The target was the putative V-type ATPase subunit F from Treponema.

Target sequence: MRLGCHQVTYCIIGEQELVLGFSLVGVHGFVVHSPEEAARAFSQVTRPPSGDRPAQVLILTQRAMSYLREEVRAWQMQGELPFVVEVPALHEQGNVRTSLRESIRQVIGAKV

Starting minibinder: NKKEEIEEIIKALEKLEKIIAKMRDEEAKKMLKEMRESIKKGAKKIAESDLSDEELSIGIEVLKQLLIILTTLILEAKKEEKNS

Folding the sequences together gives this model.
Amino acid sequence: MRLGCHQVTYCIIGEQELVLGFSLVGVHGFVVHSPEEAARAFSQVTRPPSGDRPAQVLILTQRAMSYLREEVRAWQMQGELPFVVEVPALHEQGNVRTSLRESIRQVIGAKV
Amino acid sequence: NKKEEIEEIIKALEKLEKIIAKMRDEEAKKMLKEMRESIKKGAKKIAESDLSDEELSIGIEVLKQLLIILTTLILEAKKEEKNS
Repeated sequence: MRLGCHQVTYCIIGEQELVLGFSLVGVHGFVVHSPEEAARAFSQVTRPPSGDRPAQVLILTQRAMSYLREEVRAWQMQGELPFVVEVPALHEQGNVRTSLRESIRQVIGAKV
Repeated sequence: NKKEEIEEIIKALEKLEKIIAKMRDEEAKKMLKEMRESIKKGAKKIAESDLSDEELSIGIEVLKQLLIILTTLILEAKKEEKNS
């Protein structure tokens, strides 16, 4: 175990089902069930206590975002890492993301 | 067909590597390279794991979400380079 030097590229905060899904691909995070738990997790990710390098991207589920909307808004105005992004529930239809998927296709040249 | 979906994700990551390599902002480039490598490791992990079809489907969907996030950040970084 490497103490205090381990880099974390992605981190997720959300409900258990989604956090477990992300763990399948090696993205770790915090399972939260309340605004208080979400605020503590958010603070640990954005201001790690041991001087660890913060995550580069913080992924929030829709439920986690509902707990953290004001904290996220304030954080994003500062322009610091991590970048905060919201993801929909897994297995949902992708119609909200149709224009984003087309933009990705233009950059990559393949269907995603 | 899950194997084919994982290969498509890996191909997309190879294309993104070329785009990242051409960026001028060295700090952003380093960050985006690390993010790309993390997704690649995740893809290899699920491809090499003894996962059920349901678990593999979930893992592939998560990888697609991570790919969308990475591409969005690359586009934003390229936009900032044009505006600076």

All structures and changes in binding described here were predicted by computer, not measured.

## Variant 1: E34S

In the starting design, which served as the first template, E34 on binder helix 2 formed a hydrogen bond with target Q56. With E34S, predicted affinity was essentially unchanged. The shorter serine bonded to target T9 instead, so one polar contact may have compensated for the other. The edit was not kept.

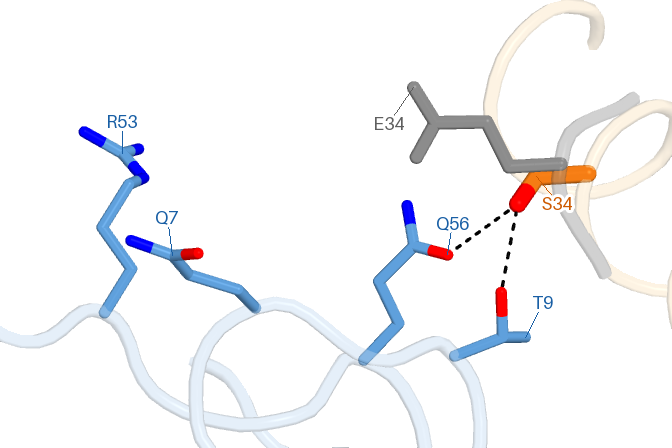
E34S near target T9, R53 and Q56, with the old side chain in gray, the new one in orange and target residues in blue. Throughout, dashed lines are the polar contacts of just the one model drawn; the description keeps to bonds found in a majority of the models.

## Variant 2: M35Y

M35Y put an aromatic ring in place of a helix 2 methionine that lay against target T9, Y10 and V57. Predicted affinity fell, and the template kept M35. The tyrosine retained only the Y10 contact, and elsewhere binder I39 lost target Y10, binder K45 its hydrogen bond to target S23, and binder V62 its contact with target V25. A rigid ring probably fitted poorly where a flexible chain had been.

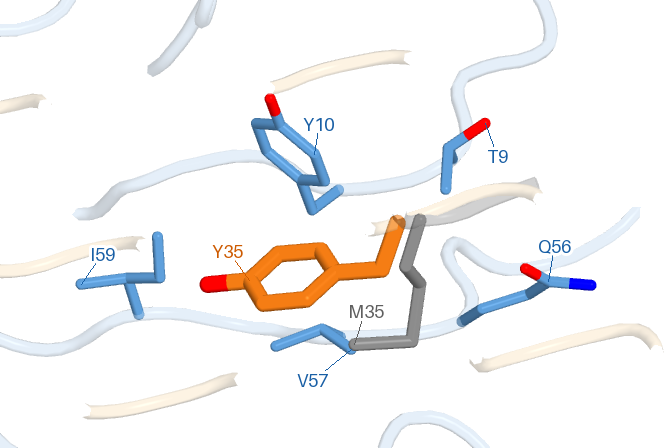
M35Y beside target T9, Y10, Q56 and V57.

## Variant 3: G42A

G42, also on binder helix 2, only grazed target V25. G42A was predicted to destabilize the complex and was dropped. The variant could not be placed reliably on the target, so its contacts offered no explanation. Alanine usually suits a helix better than glycine, which suggests that the difficulty was a lack of room for even a methyl group.

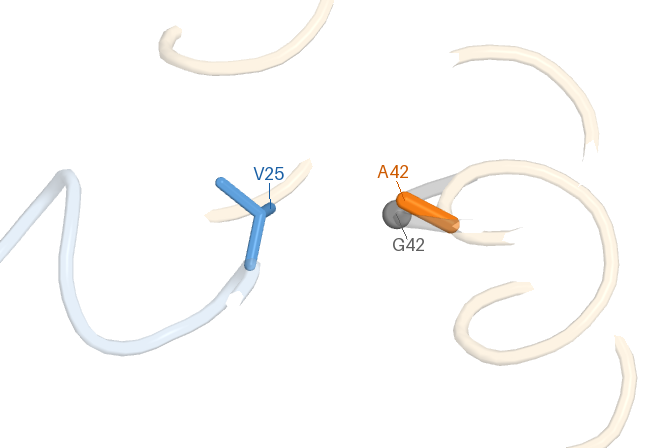
G42A next to target V25.

## Variant 4: G42D

G42D placed a carboxylate at the same binder position, just within reach of target V25. Predicted affinity was lower than the template's, so glycine stayed. Again the bound arrangement was uncertain. Crowding was a plausible cause, perhaps along with the cost of stripping water from a charge beside a nonpolar residue.

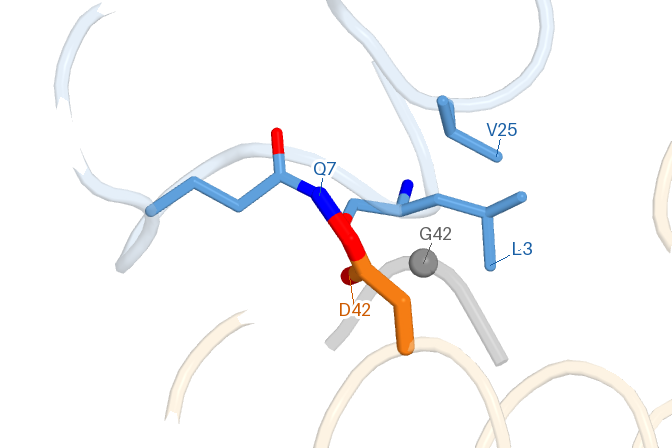
G42D with target L3, Q7 and V25.

## Variant 5: I39W

On binder helix 2, I39 rested against target Y10. I39W lowered predicted affinity and was discarded. No dependable binding geometry emerged, leaving it a conjecture that the broad indole ring was too large for the space isoleucine had filled.

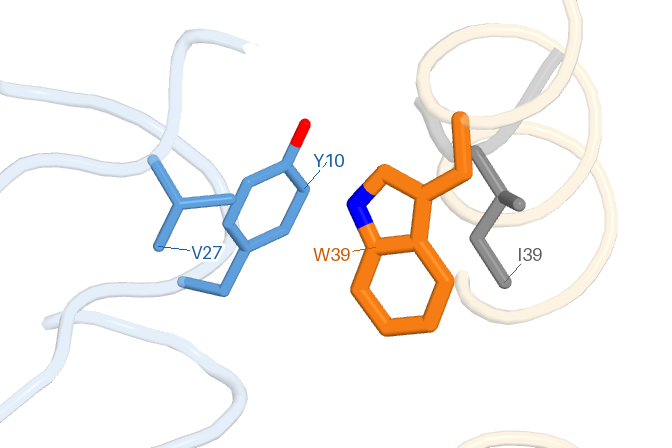
I39W near target Y10 and V27.

## Variant 6: A12V

A12V enlarged a helix 1 alanine that made only glancing contact with target I108. Predicted affinity rose. The valine packed against target I104, while binder L16 gained target V107 and binder E61 gained target Q93, although binder I68 lost I104. The added methyl groups likely filled space along this hydrophobic target helix. This variant became the template.

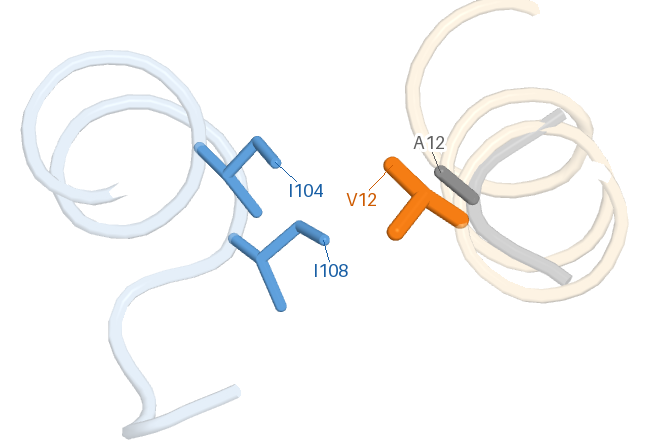
A12V alongside target I104 and I108.

## Variant 7: V62S

In the new template, V62 on binder helix 3 sat against target G21 and F22. V62S left predicted affinity about level and was not adopted. Serine still touched F22 and formed hydrogen bonds to the backbone of both target residues, which may have offset the loss of nonpolar surface.

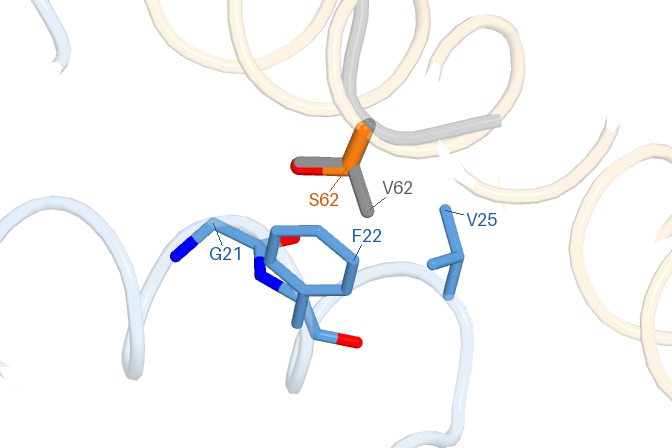
V62S with target G21, F22 and V25.

## Variant 8: L67M

L67M exchanged a helix 3 leucine touching target L100 for an unbranched side chain of similar size. The swap was predicted neither to stabilize nor to destabilize the complex. Methionine met the same target residue and apparently did the same hydrophobic job. The template retained L67.

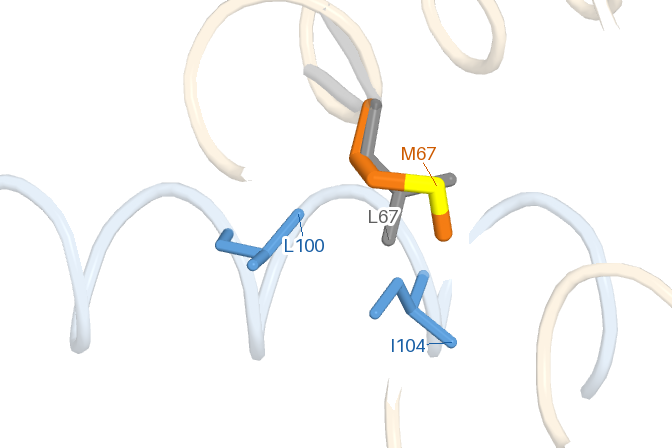
L67M beside target L100 and I104.

## Variant 9: K45D

K45D reversed the charge of a helix 2 lysine that, in this template, skimmed target S23 through G26. Predicted affinity held steady. Aspartate made no consistent contact with the target, suggesting that the lysine had contributed little. The edit was set aside.

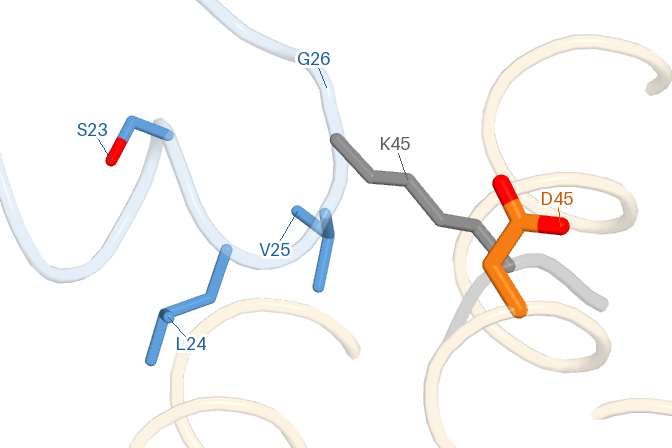
K45D near target S23, L24, V25 and G26.

## Variant 10: K15S

K15 on binder helix 1 leaned on target I108. Shortening it through K15S made no appreciable difference to predicted affinity, and lysine remained. Serine scarcely reached I108, while binder Q65 picked up target V87. The lysine's contact therefore seemed dispensable.

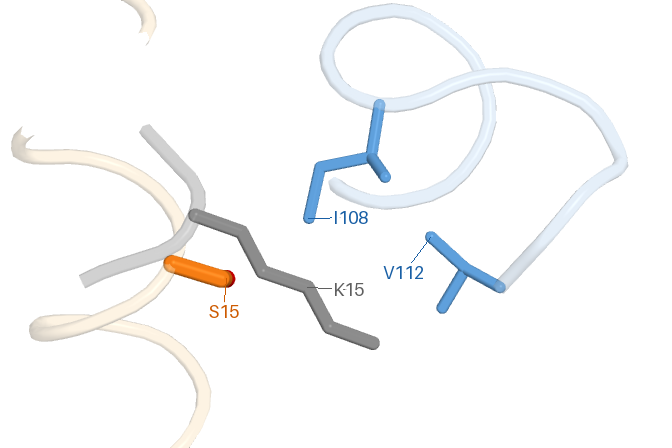
K15S with target I108 and V112.

## Variant 11: K15W

K15W replaced that same binder lysine against target I108 with a large aromatic residue. Once more, predicted affinity stayed about the same. Tryptophan touched I108 but found no further partner, and the template was left alone. Tolerance of both small and large side chains suggested a position at the open rim of the interface.

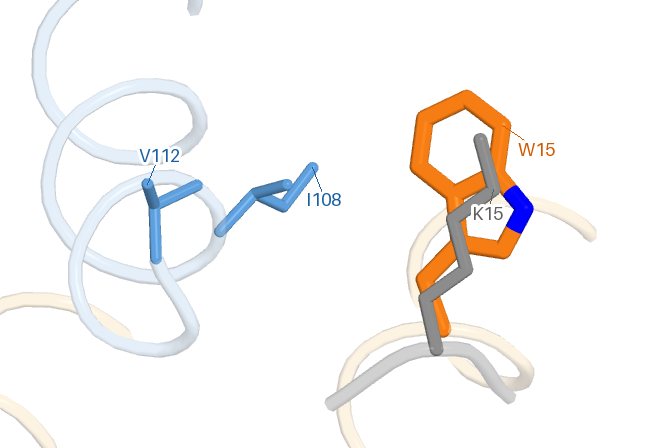
K15W with target I108 and V112.

## Variant 12: G42F

G42F introduced a phenyl ring where binder helix 2 passed lightly over target V25. Predicted affinity fell sharply, and the edit was rejected. The ring contacted target Y10, V25 and V27, but binder L63 lost its hold on V25. As with alanine and aspartate, the side chain probably obstructed a close approach. New contacts at an edited position need not mean a better overall fit.

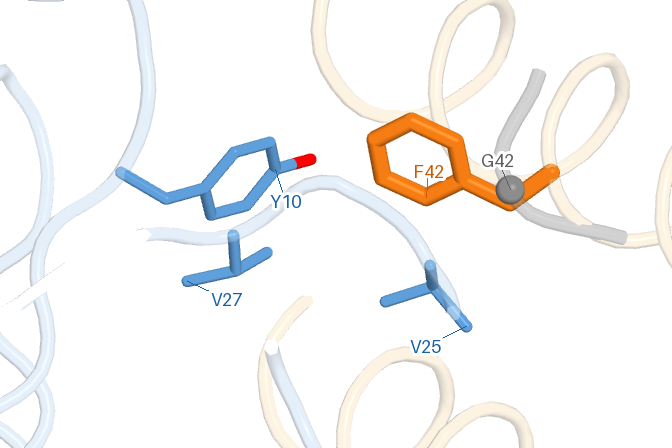
G42F among target Y10, V25 and V27.

## Variant 13: L66F

L66 on binder helix 3 nestled against target Y10 and F22. With L66F, predicted affinity was much lower, so leucine was kept. Phenylalanine held on to Y10 but traded F22 for target V25 and V27, and binder I58 lost target L24. Both side chains are hydrophobic, so shape was the likely problem: the flat ring may not have fitted the leucine's niche.

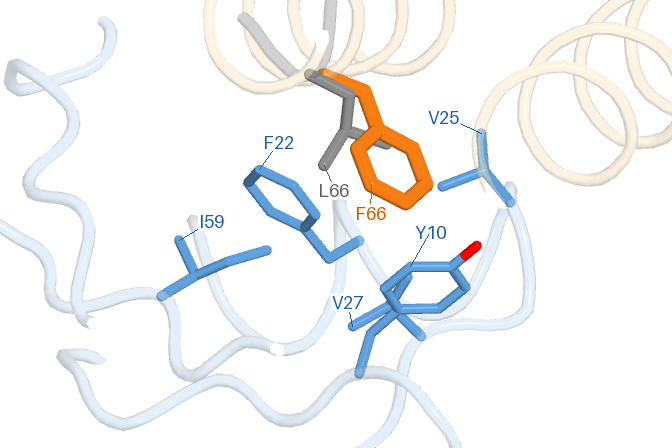
L66F among target Y10, F22, V25 and V27.

## Variant 14: K30M

K30M removed the charge from a helix 2 position with no persistent target partner. Predicted affinity hardly moved. Methionine likewise failed to engage the target, so its hydrophobic surface presumably had nothing to cover. The template kept K30.

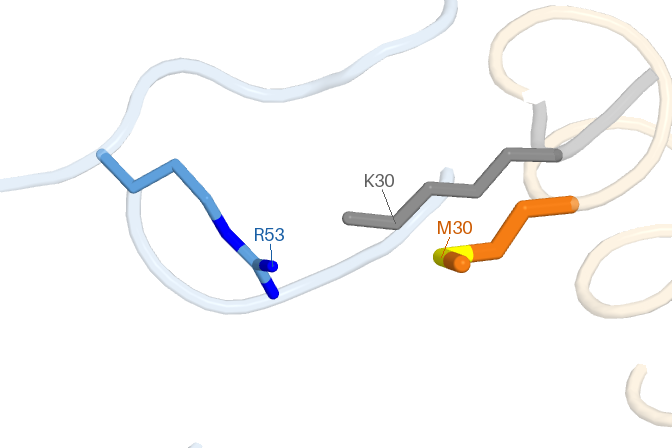
K30M and target R53.

## Variant 15: V62M

V62M lengthened the helix 3 side chain that lay on target G21 and F22. This edit was predicted to stabilize the complex. Methionine preserved those contacts and extended to target L18 and V25, while binder Q65 gained target V87. Whereas serine had merely matched valine, a long, flexible chain seemed able to cover more of this nonpolar patch. V62M joined A12V in the template.

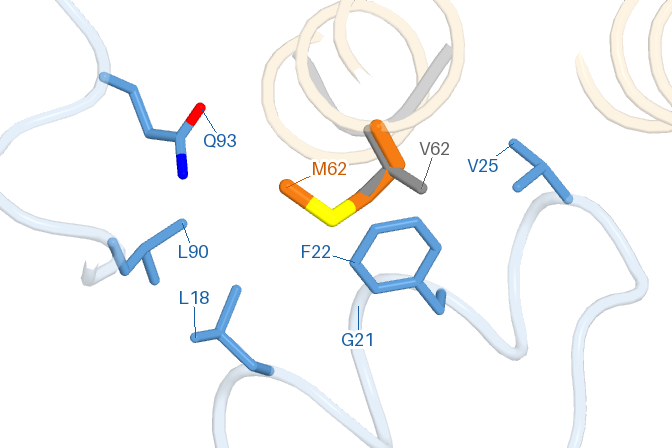
V62M with target L18, G21, F22 and V25.

## Variant 16: L75K

Farther along binder helix 3, L75 contacted target Q106 and V107. L75K gave a predicted affinity similar to the template's and was not carried forward. Lysine lost V107 but stayed against Q106 and formed a hydrogen bond with it, apparently an even trade.

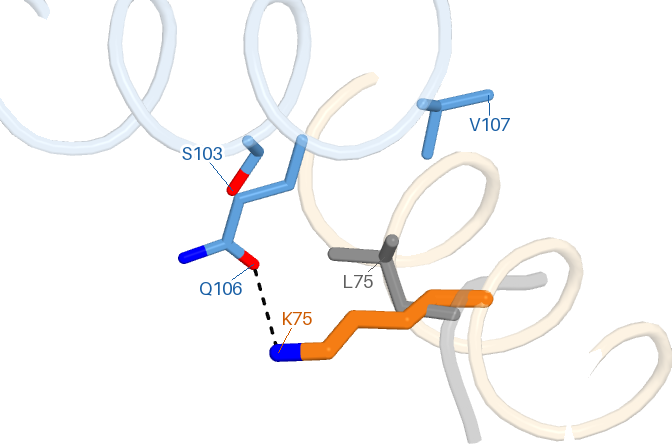
L75K near target S103, Q106 and V107.

## Variant 17: E61L

E61L made a helix 3 position nonpolar where glutamate had rested on target Q93. Predicted affinity was higher. Leucine touched both Q93 and target V96, binder Q65 gave up V96, and binder T71 gained a hydrogen bond to target S103. Leucine is cheaper to shield from water than glutamate and better matched to a valine, which may explain the gain. The template became A12V/E61L/V62M.

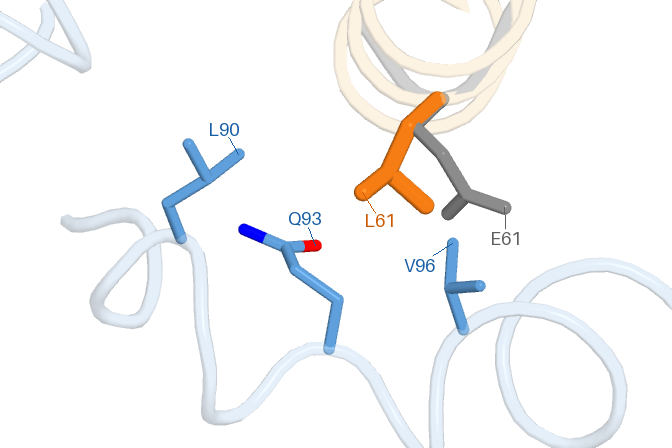
E61L beside target L90, Q93 and V96.

## Variant 18: M35Q

M35Q put a polar residue of similar length in place of the helix 2 methionine, which still contacted target T9, Y10 and V57. Predicted affinity rose, and the edit was kept. Glutamine lost V57 but retained T9 and Y10 and added a hydrogen bond to target Q56. Elsewhere, binder M31 shifted from target F83 to L81, binder S38 gained target T9, and binder L61 lost target V96. Unlike tyrosine, glutamine probably preserved methionine's slim fit while supplying a polar partner.

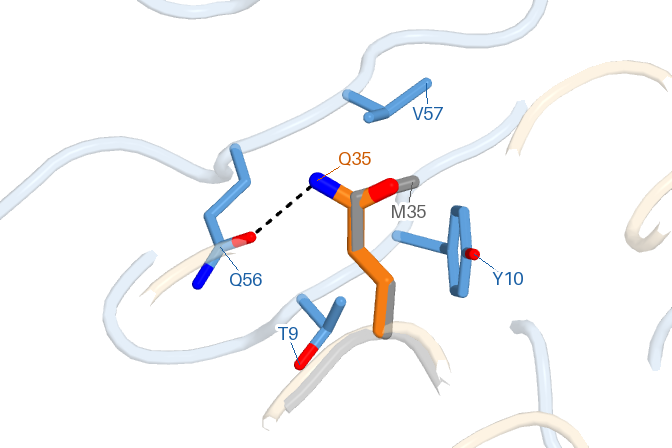
M35Q beside target T9, Y10, Q56 and V57.

## The resulting design

The best design carried A12V/M35Q/E61L/V62M, and its predicted affinity was far higher than that of the starting minibinder.

Final sequence: NKKEEIEEIIKVLEKLEKIIAKMRDEEAKKMLKEQRESIKKGAKKIAESDLSDEELSIGILMLKQLLIILTTLILEAKKEEKNS

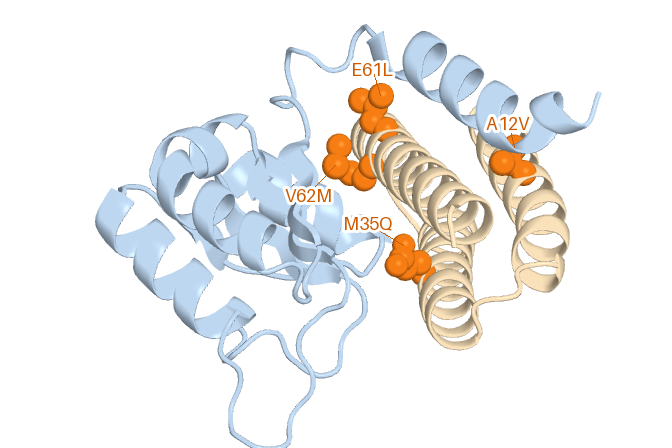
The whole final complex, with the target in pale blue, the binder in pale orange and the A12V/M35Q/E61L/V62M side chains as orange spheres.

## What this target wants from a binder

The predictions favored close hydrophobic packing on the target surface around Y10, F22 and V25. On the binder, this meant a long, flexible methionine at 62, leucine at 66, isoleucine at 39 and glycine at 42. Around that center, they favored valine at binder position 12 against target I104, leucine at 61 beside target Q93, and a slender hydrogen-bonding glutamine at 35 facing target Q56. Binder L16, I19, L63, I68, I69 and L73 also made nonpolar contacts in the final model, but their preferences were not tested.

Binder positions 15, 30, 34, 45, 67 and 75 tolerated the replacements tried without a predicted gain. The predictions argued against aromatic rings at binder positions 35, 39 and 66, and against every side chain tried at 42, with the heaviest penalties for phenylalanine at 42 or 66.